# Lysines, Valines and a Lone Phenylalanine: Designing a Minibinder for a PRC-Barrel Domain

A phenylalanine sits in an exposed loop of this target, followed directly by two lysines. It offers a binder a greasy aromatic surface right beside positive charge. The target is a PRC-barrel domain-containing protein from Actinomycetes, and the binder is a small helical protein of 78 residues.

Target sequence: MSILVQDLNQWKSAPVLDVSDAKIGTLASVYVDAATDEWLFAAVETGVVGFKKAVLVPLDGAAVGRHDIRVAFSKETVKAAPSFGTDEELGPDDEPRIYVHYGMEYSPADTPSGRRLARR

Starting binder sequence: NYYNSFFSHQELQRLIDMFEAIIIAKYLPHLSEEEGDEFADRFDDELDKRPVESPEELYRFMLPFALRFLARVRRRRQ

Backbone model:
């Protein structure tokens, strides 16, 4: 996963596929652990012009292909996750909601902001 | 297996967004967010079956698809 950090501009808008190769949307950005810089979530843009939104999907178990990323979750699961406007940054209350949606244990990071996630 | 050898994925997405803006403004101005999500999902499925080779071809594919989608929505609302 760290190889993509150096080429994120080249990967912008790459297809993001679900566990069964169905397209969820396109890659908008990544969210990392604010303390360790470990890649945790892809921010995936979905919908049509006028209704575009972003959802986060865990990168745990993801496979990076030649021109796409396949995540280990179904499109149905990802589409049901909390969504955000494409111009919005993830808010502090959004982090625990996303973790709960994916069955992940959340605690605020030991950082000045208390934030676990940072956008790259 | 979503890959189009005639466009970068950034070019393809830019063209799709541009043509969606044109088509929605003219034909689909009253879609709900849910109907917009459905449009995007169904379009992705169709594009995967039939890669296109030029911007002109993409629009000629998208417009009839959008009109068929609109007819589906209208039938559902009756």
């Amino acid at each position: 996963m760290s190889i993509l950090v150096q080429d994120l501009n080249q990967w912008k808008s790459a297809p993001v596929l679900d566990v069964s190769d169905a397209k969820i949307g396109t890659l908008a950005s990544v969210y990392v652990d604010a303390a360790t810089d470990e890649w945790l979530f892809a921010a995936v843009e979905t919908g049509v012009v006028g209704f575009k939104k972003a959802v986060l999907v865990p990168l745990d178990g993801a496979a990076v292909g030649r021109h796409d990323i396949r995540v280990a979750f179904s499109k149905e699961t990802v589409k049901a996750a909390p969504s955000f406007g494409t111009d919005e940054e993830l808010g502090p209350d959004d982090e625990p909601r996303i973790y709960v949606h994916y069955g992940m244990e959340y605690s605020p990071a030991d950082t000045p902001s208390g934030r676990r996630l940072a956008r790259r | 297996n979503y890959y189009n050898s005639f466009f970068s994925h950034q070019e393809l997405q830019r063209l799709i967004d541009m043509f969606e803006a044109i088509i929605i403004a003219k034909y689909l101005p009253h879609l709900s967010e849910e109907e917009g999500d459905e449009f995007a999902d169904r379009f992705d499925d169709e594009l995967d079956k039939r890669p296109v080779e030029s911007p002109e071809e993409l629009y000629r594919f998208m417009l009839p698809f959008a009109l068929r989608f609109l007819a589906r929505v209208r039938r559902r609302r009756q």

In target numbering, the phenylalanine is Phe51 and the lysines are Lys52 and Lys53. Nearby lie Val48 and Val49, a patch formed by Ser13, Ala14 and Pro15, and more lysines at 23, 75 and 79. The starting binder faces this surface mainly with its first two helices and the loop leading into them.

Each mutant below is built on the reference, meaning the best design so far. Structures and outcomes alike are computed: every verdict is a predicted change in binding, not a measured one.

## 1. Pro51 to Asp

This mutant carries one mutation, Pro51 to Asp, in the loop after the binder's second helix. Bottom line on Pro51 to Asp: improved predicted binding. The mutant becomes the reference, and Asp51 is carried forward.

Neither proline nor aspartate makes a steady contact with the target. The one recorded change is elsewhere, where the binder's Gln13 no longer packs against the target's Thr26. Since that is a loss, the contacts do not explain the gain.

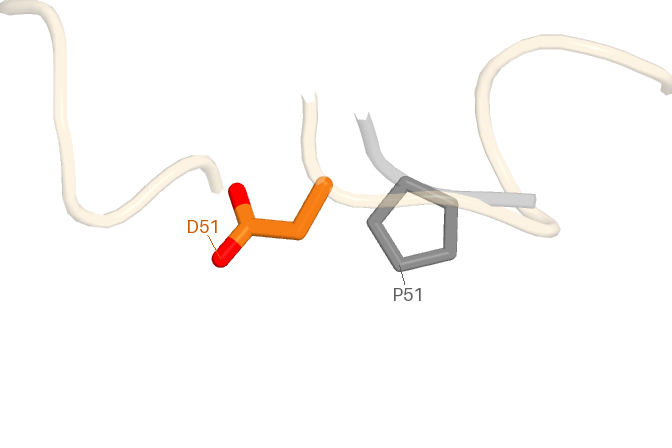
Close-up of Pro51 to Asp, with the old side chain gray and the new one orange; no target residue is close enough to be drawn. The close-ups each come from a single predicted structure, whose polar contacts are dashed; the text counts only contacts that most of the models share.

## 2. His9 to Asn, Gln13 to Met, Glu20 to Gln, Ala21 to Glu

Four mutations fall along the binder's first helix: His9 to Asn, Gln13 to Met, Glu20 to Gln and Ala21 to Glu. Taken together, they appear to disfavor binding strongly in the prediction, so the reference stays as it was.

In the reference, His9 packs against the target's Ser13, Ala14, Pro15 and His67 and hydrogen-bonds to the backbone of His67. Glu20 packs on Val48 and Val49 and hydrogen-bonds to the backbone of Val49. Gln13 and Ala21 make only marginal contacts. The mutant has no reliable predicted placement, so its new contacts cannot be read. One plausible factor is that asparagine lacks histidine's aromatic ring, but the four effects cannot be separated.

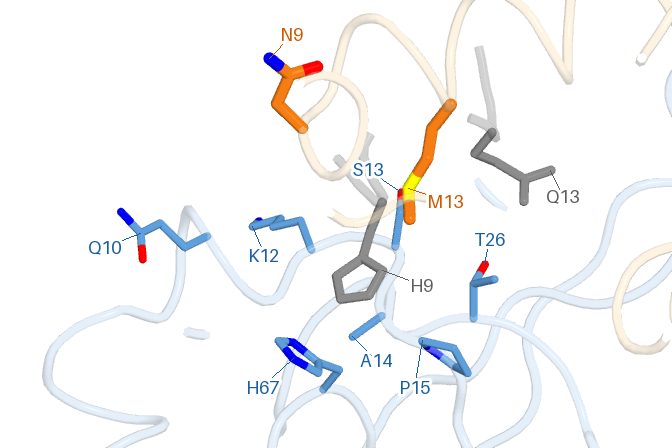
Close-up of His9 to Asn and Gln13 to Met, laid onto the earlier design's pose, with target residues Ser13, Ala14, Pro15, Thr26 and His67 among those drawn.

## 3. Phe19 to His, Glu33 to Pro, Glu56 to Gln

The next mutant combines Phe19 to His in the first helix, Glu33 to Pro in the second and Glu56 to Gln in the third. With these mutations, the overall complex is predicted to be far more loosely bound. The reference is unchanged.

Only Glu33 touches the target beforehand: it packs on Phe51 and forms a salt bridge with Lys53. Proline has no charge with which to keep that salt bridge, which may contribute to the drop. The model does not settle on a dependable pose, and the shares of Phe19 and Glu56 remain unknown.

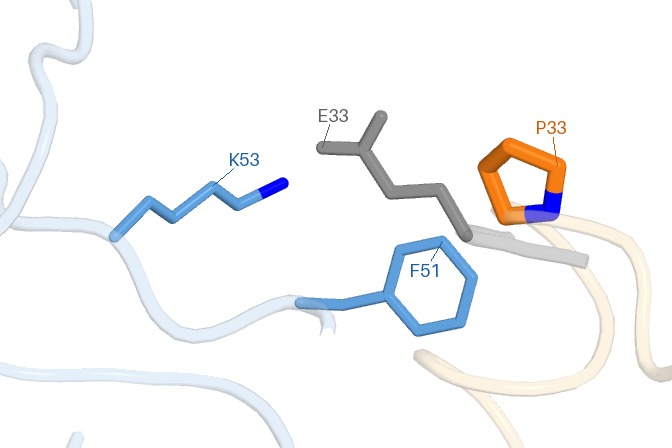
Close-up of Glu33 to Pro, laid onto the earlier design's pose, with target residues Phe51 and Lys53.

## 4. His9 to Gln, Ala21 to Ile, Asp37 to His

Here His9 becomes Gln and Ala21 becomes Ile in the first helix, while Asp37 becomes His in the second. Next to the reference, this mutant is predicted to bind the target much worse, and it is set aside.

His9 again starts from its packing on Ser13, Ala14, Pro15 and His67 and its hydrogen bond to the His67 backbone. Ala21 only grazes Val49. Asp37 makes a salt bridge with the target's Lys53, and histidine is a poor substitute for that negative charge. This may be part of the problem, though the mutant's own pose is too uncertain to show it.

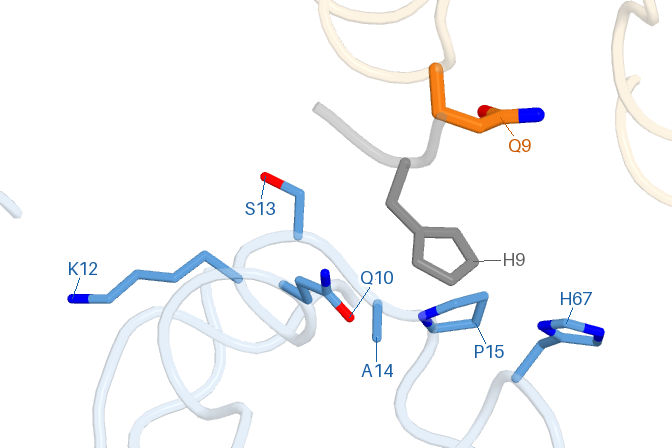
Close-up of His9 to Gln, laid onto the earlier design's pose, with target residues Ser13, Ala14, Pro15 and His67 among those drawn.

## 5. Tyr2 to Ser, Tyr3 to Phe, Ile24 to Val, Glu33 to Val

This mutant changes two residues of the leading loop, Tyr2 to Ser and Tyr3 to Phe, along with Ile24 to Val in the first helix and Glu33 to Val in the second. The binder bearing them is predicted to engage the target far less tightly than the reference does. None is kept.

Beforehand, Tyr2 packs on Pro15, Leu17 and Lys23, Tyr3 on His67, and Ile24 on Val48. Glu33 rests on Phe51 and pairs with Lys53. Valine at 33 could still offer a greasy surface to Phe51 but cannot pair with the lysine, a likely contributor. With no confident placement for the mutant, blame cannot be divided further.

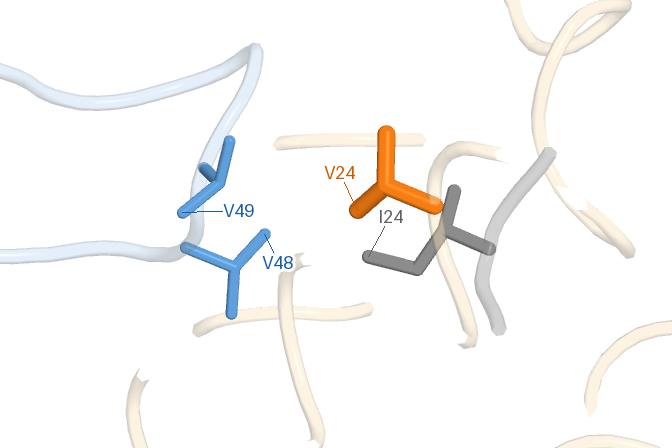
Close-up of Ile24 to Val, with target residues Val48 and Val49.

## 6. Glu20 to Gly, Gly36 to Ala, Phe39 to Met

The mutations are Glu20 to Gly in the first helix, with Gly36 to Ala and Phe39 to Met in the second. Bottom line on this set: much poorer predicted binding, and the reference stands.

Glu20 packs on Val48 and Val49 and hydrogen-bonds to the Val49 backbone. Phe39 also packs on Val48, while Gly36 only brushes it. Glycine has no side chain to replace what glutamate provides, which could account for some of the loss. Methionine remains hydrophobic but gives up the aromatic ring. The modelled pose is not trustworthy enough to weigh one change against another.

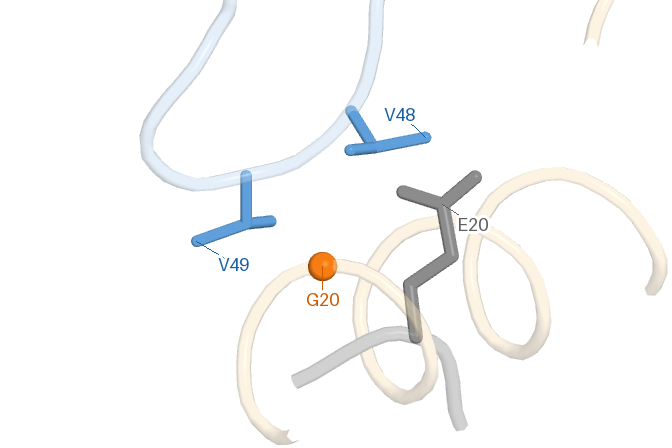
Close-up of Glu20 to Gly, with target residues Val48 and Val49.

## 7. Tyr2 to Gly, Gln10 to Glu, Gln13 to Asp, Leu31 to Ile

Four positions change: Tyr2 to Gly in the leading loop, Gln10 to Glu and Gln13 to Asp in the first helix, and Leu31 to Ile in the loop between helices. Taken as a group, they appear to disfavor binding by a wide predicted margin. The reference is retained.

Tyr2 starts out packed on Pro15, Leu17 and Lys23. Gln10 hydrogen-bonds to the Asn9 backbone and packs on Lys12. Gln13 and Leu31 contribute only light contacts. Glycine removes the whole tyrosine side chain, a reasonable suspect. Even so, the mutant lacks a dependable pose and nothing here isolates position 2.

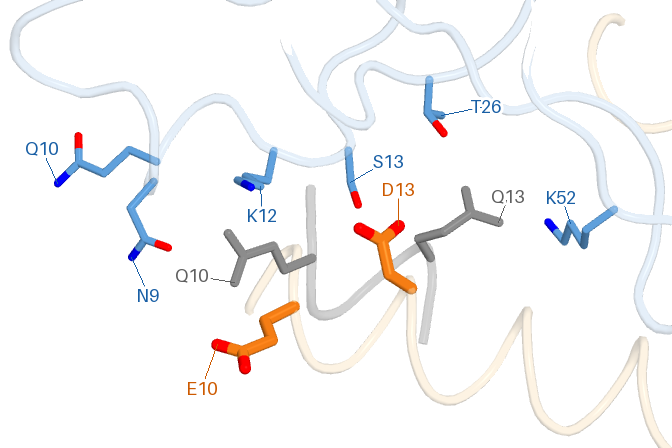
Close-up of Gln10 to Glu and Gln13 to Asp, laid onto the earlier design's pose, with target residues Asn9, Lys12, Ser13 and Thr26 among those drawn.

## 8. Asn1 to Ser, Glu20 to Ala, Phe39 to Met, Tyr59 to Arg

This set spans the binder: Asn1 to Ser at the very start, Glu20 to Ala in the first helix, Phe39 to Met in the second and Tyr59 to Arg in the third. With these mutations, the overall complex is computed to be far more loosely bound, so all are dropped.

Asn1 makes slight contact with the target's Asp21 and Asp68, and Tyr59 makes none that lasts. Glu20 and Phe39 both pack on Val48, and Glu20 also hydrogen-bonds to the Val49 backbone. Alanine's side chain cannot form that hydrogen bond, which may matter here. The uncertain placement leaves the individual effects unresolved.

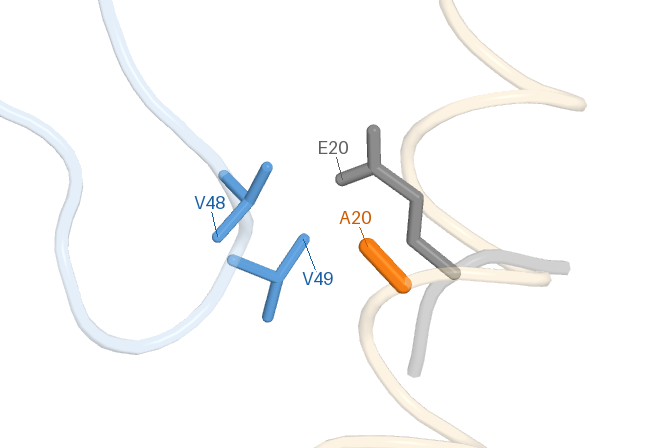
Close-up of Glu20 to Ala, with target residues Val48 and Val49.

## 9. Arg72 to Leu

A single mutation is tested, Arg72 to Leu, in the third helix. Next to the reference, this mutant is predicted to bind the target much worse, and Arg72 is retained.

Arg72 has no steady contact with the target, so the interface does not explain the size of the drop. Leucine replaces a charged side chain with a greasy one, and the harm may lie within the binder itself. That is only a guess, because the mutant has no confident pose to inspect.

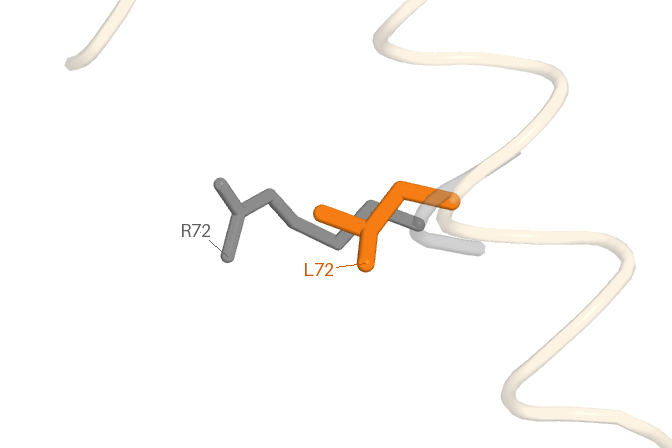
Close-up of Arg72 to Leu, laid onto the earlier design's pose; no target residue is close enough to be drawn.

## 10. Arg60 to Asp

Another lone mutation in the third helix, Arg60 to Asp, exchanges a positive charge for a negative one. The binder bearing it is predicted to engage the target far less tightly than the reference does. Arg60 therefore stays.

Like Arg72, Arg60 does not steadily touch the target, and again the contacts offer no explanation. The charge reversal might disturb the binder's own structure, but without a reliable pose for the mutant this stays an inference.

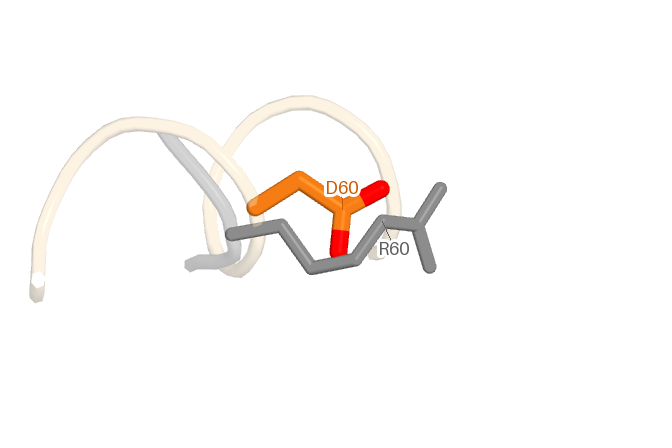
Close-up of Arg60 to Asp, laid onto the earlier design's pose; no target residue is close enough to be drawn.

## 11. Glu33 to Arg

Only one residue changes in this mutant, Glu33 to Arg, in the second helix. Bottom line on Glu33 to Arg: much poorer predicted binding. The reference keeps its glutamate.

Glu33 packs on the target's Phe51 and forms a salt bridge with Lys53. Arginine brings positive charge toward that same lysine, so repulsion probably replaces attraction. No confident pose confirms this, but with nothing else altered, the predicted loss does belong to this mutation.

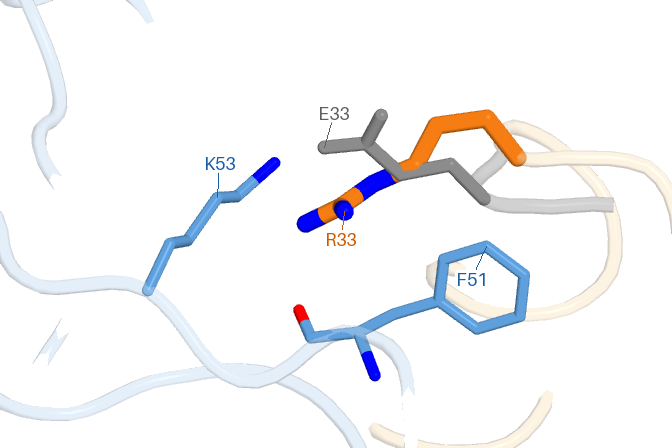
Close-up of Glu33 to Arg, laid onto the earlier design's pose, with target residues Phe51 and Lys53.

## 12. Phe6 to Tyr, Ser32 to Thr, Leu70 to Arg

Three mutations come together: Phe6 to Tyr in the leading loop, Ser32 to Thr in the loop before the second helix, and Leu70 to Arg in the third helix. Taken together, they appear to favor binding in the prediction. All three are carried into the new reference.

Residues 6 and 70 have no steady target contact before or after. Residue 32 only skims Phe51, as serine and as threonine alike. The contacts therefore do not account for the improvement, and credit cannot be assigned to any one mutation.

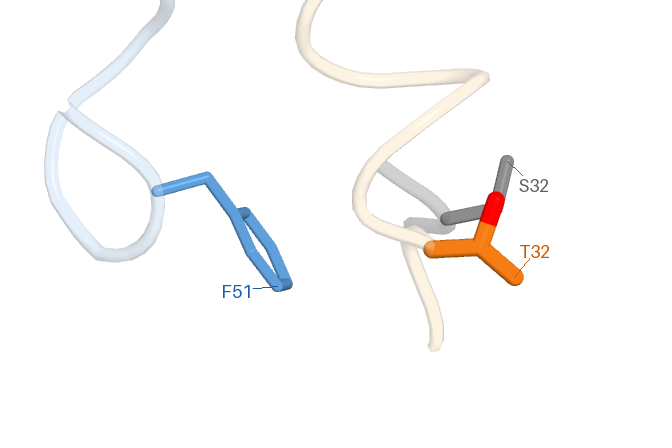
Close-up of Ser32 to Thr, with target residue Phe51.

## 13. His9 to Asn, Leu31 to His, Asp41 to Phe

This mutant pairs His9 to Asn in the first helix with Leu31 to His in the loop between helices and Asp41 to Phe in the second helix. With these mutations, the overall complex is predicted to be far more loosely bound. The reference holds.

In the reference, His9 packs on Ser13, Ala14 and Pro15, and Leu31 lightly touches Val48 and Phe51. Asp41 packs on Lys75 and forms salt bridges with Lys75 and Lys79. Phenylalanine has no negative charge to offer those lysines, a likely part of the cost. The pose is again unreliable, and the mutations remain entangled.

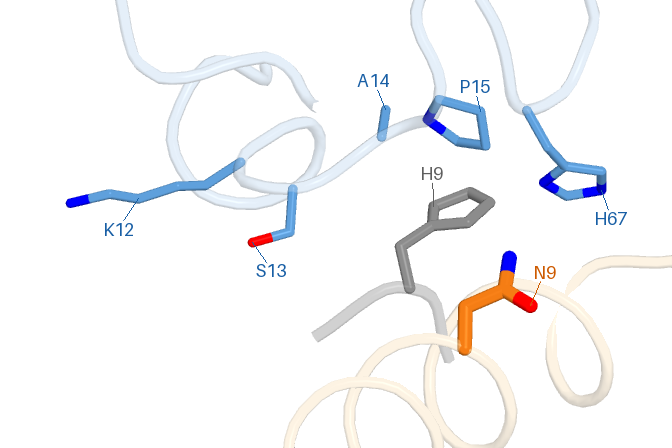
Close-up of His9 to Asn, laid onto the earlier design's pose, with target residues Ser13, Ala14, Pro15 and His67 among those drawn.

## 14. Ile24 to Tyr, Asp37 to Asn, Ala40 to Lys

The mutations are Ile24 to Tyr in the first helix, with Asp37 to Asn and Ala40 to Lys in the second. Next to the reference, the mutant is predicted to bind much worse and is not adopted.

This time the new contacts can be read. Tyr24 packs on Val48, as isoleucine did, and also on Val49. Lys40 still packs on Gly47. Asn37, however, only grazes Gly47 where Asp37 had a salt bridge with Lys53, and a neutral side chain cannot restore that pairing. His9 also loses its packing on Pro15, and Asp17 its packing on Val49. Extra contact at position 24 does not rescue the set.

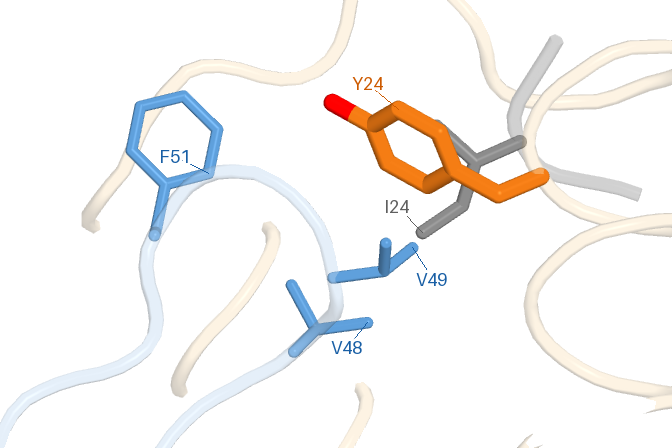
Close-up of Ile24 to Tyr, with target residues Val48, Val49 and Phe51.

## 15. Tyr3 to Arg, Asp17 to Asn, Gly36 to Asp, Ala40 to Leu

Four mutations are combined: Tyr3 to Arg in the leading loop, Asp17 to Asn in the first helix, and Gly36 to Asp and Ala40 to Leu in the second. The binder bearing them is predicted to engage the target far less tightly than the reference does. It goes no further.

Asp17 packs on Val49 and forms a salt bridge with Lys52. Ala40 packs on Gly47, while Tyr3 and Gly36 make only faint contacts with His67 and Val48. Asparagine is close to aspartate in size but lacks its charge, so losing the Lys52 pairing may contribute. No dependable pose shows what the other changes do.

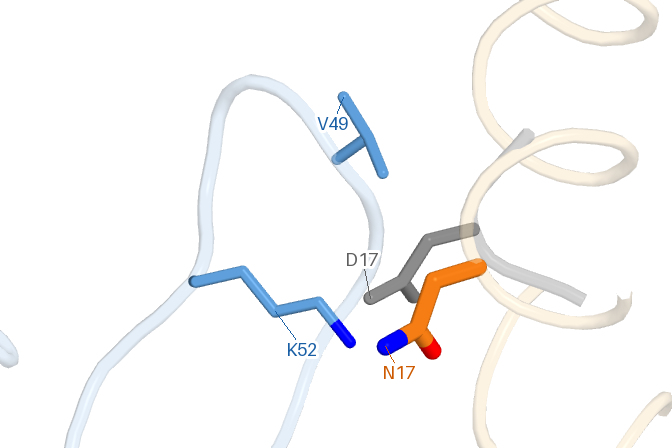
Close-up of Asp17 to Asn, laid onto the earlier design's pose, with target residues Val49 and Lys52.

## 16. Ser5 to Pro, Met18 to Glu, Ala25 to Gly, Ala71 to Glu

This mutant takes Ser5 to Pro in the leading loop, Met18 to Glu and Ala25 to Gly in the first helix, and Ala71 to Glu in the third. Bottom line on the set: improved predicted binding. All four enter the reference.

None of these positions steadily touches the target before or after. Elsewhere, Tyr2 gains packing on Lys23, and Gln10 exchanges a hydrogen bond to the Lys12 backbone for packing on Lys12. These shifts are too mixed to explain the gain, and the contribution of each mutation is unknown.

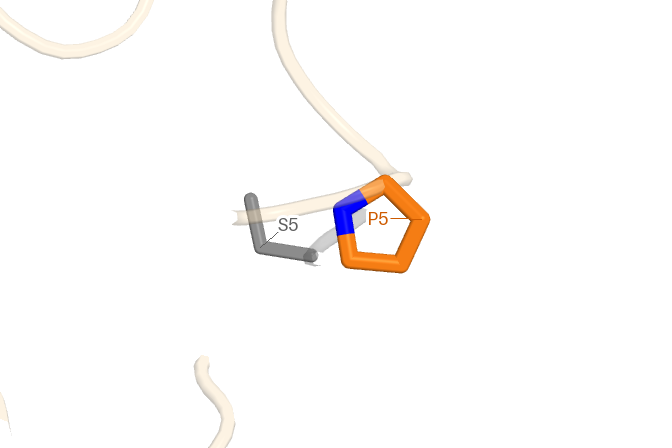
Close-up of Ser5 to Pro; no target residue is close enough to be drawn.

## 17. Tyr2 to Glu, Glu33 to Ser, Asp44 to Tyr

Tyr2 changes to Glu in the leading loop, and in the second helix Glu33 changes to Ser and Asp44 to Tyr. Taken together, the mutations appear to disfavor binding strongly in the prediction, and the reference is kept.

Glu2 loses the packing Tyr2 had on Pro15, Leu17 and Lys23. Ser33 barely meets Phe51 and no longer pairs with Lys53. Tyr44 packs on Val48 but abandons Asp44's salt bridge with Lys23. Asp45 picks up a salt bridge with Lys75 as Asp41 loses its own, and Leu31 and Ala40 gain packing. Removing acids that face lysines plausibly outweighs these gains.

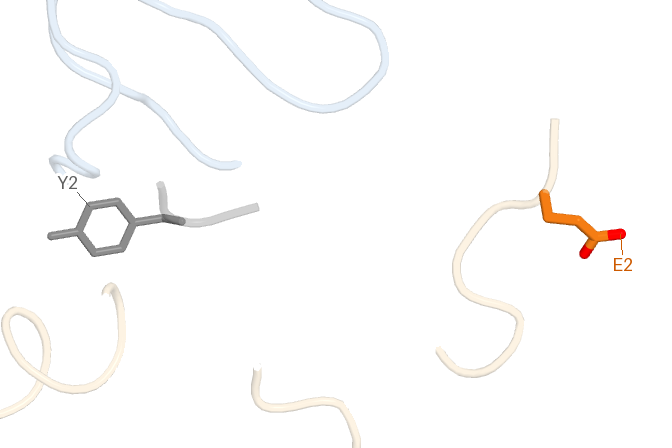
Close-up of Tyr2 to Glu, with the old binder laid onto the new pose; no target residue is close enough to be drawn.

## 18. Asn1 to Ser, Arg50 to Gln, Glu57 to Asp

The mutations here are Asn1 to Ser at the start of the chain, Arg50 to Gln in the loop after the second helix, and Glu57 to Asp in the third helix. With them, the overall complex is predicted to be more tightly bound. All three join the reference.

Ser1 gains a faint contact with the target's Asp68, where Asn1 had nothing steady. Positions 50 and 57 make no steady contact in either form. So slight a change hardly explains the result, and the three cannot be told apart.

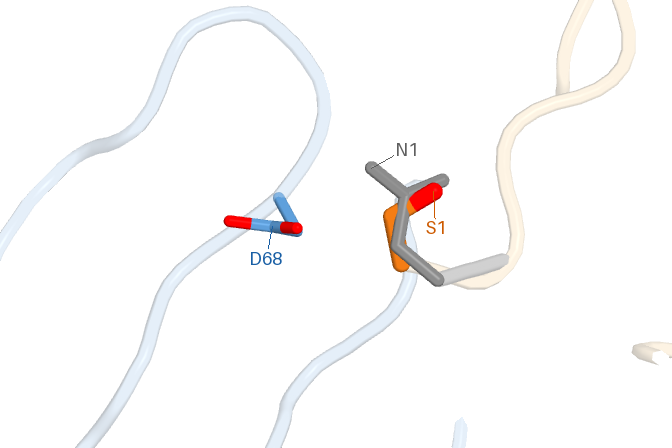
Close-up of Asn1 to Ser, with target residue Asp68.

## 19. Ser1 to Asn, His9 to Trp, Glu20 to Ser

This mutant returns Ser1 to Asn and changes His9 to Trp and Glu20 to Ser in the first helix. Next to the reference, it is predicted to bind the target much worse, so none of the three is kept.

Trp9 still packs on Ser13, Ala14 and Pro15, but the contact with His67 and the hydrogen bond to its backbone are gone. Ser20 only skims Val48 and Val49, without glutamate's hydrogen bond to the Val49 backbone. Gln13, Ala21 and Leu31 gain packing, while Gln10 loses its contacts with Asn9 and Lys12. Lost polar contacts probably matter more than the added packing.

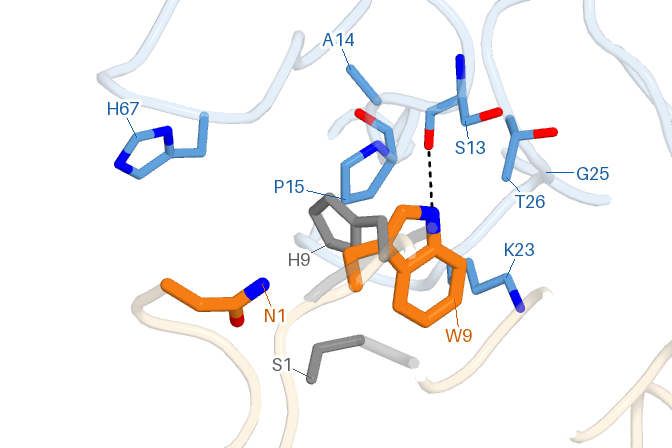
Close-up of His9 to Trp and Ser1 to Asn, with the old binder laid onto the new pose and target residues Ser13, Ala14, Pro15 and His67 among those drawn.

## The best design

The best design overall is the mutant from trial 18, predicted to bind far better than the starting binder.

Final binder sequence: SYYNPYFSHQELQRLIDEFEAIIIGKYLPHLTEEEGDEFADRFDDELDKQDVESPEDLYRFMLPFALRFRERVRRRRQ

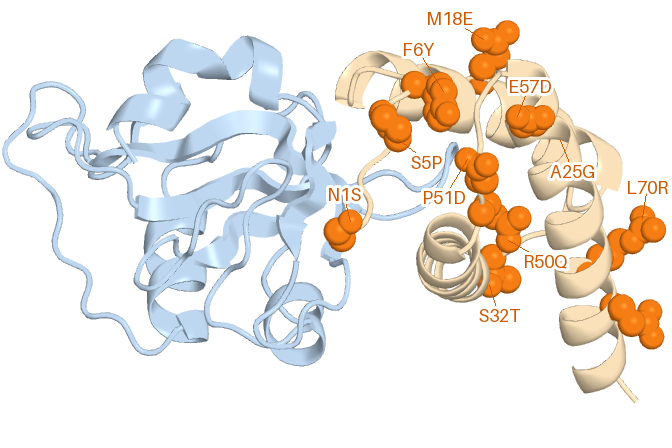
The whole final complex, with the target pale blue, the binder pale orange, and side chains that differ from the start shown as orange spheres.

## What this target wants from a binder

The predictions favor acids facing the target's lysines. Glu33 has the clearest support: arginine alone there is predicted to be very costly, and proline, valine and serine all appear in failed sets. Asp17, Asp37, Asp41 and Asp44 pair with Lys52, Lys53, Lys75 and Lys79, and Lys23 respectively. Keeping them acidic looks wise, though their replacements were tested only in combination.

At position 9, the predictions favor histidine, which combines packing with a hydrogen bond to the His67 backbone. Tryptophan keeps much of the packing but not that bond. At position 20, they favor glutamate, which reaches both valines and the Val49 backbone. Every alternative at these two positions came with other mutations, so the case is suggestive.

Hydrophobic side chains suit the valine patch at Ile24 and Phe39, and Tyr2 suits the surface around Pro15, Leu17 and Lys23. Extra bulk at 24 brought no predicted benefit in the set that tried it.

The predictions also advise against judging a residue by its contacts alone. Arg60 and Arg72 touch nothing steadily, yet changing either one alone is predicted to be very costly. Conversely, Pro51 to Asp helps on its own without a steady contact, and the other accepted mutations lie at positions with little or no contact. What the predictions favor, then, is to preserve the acidic and aromatic contacts, avoid positive charge at position 33, and look for improvements away from the interface, testing them singly where possible.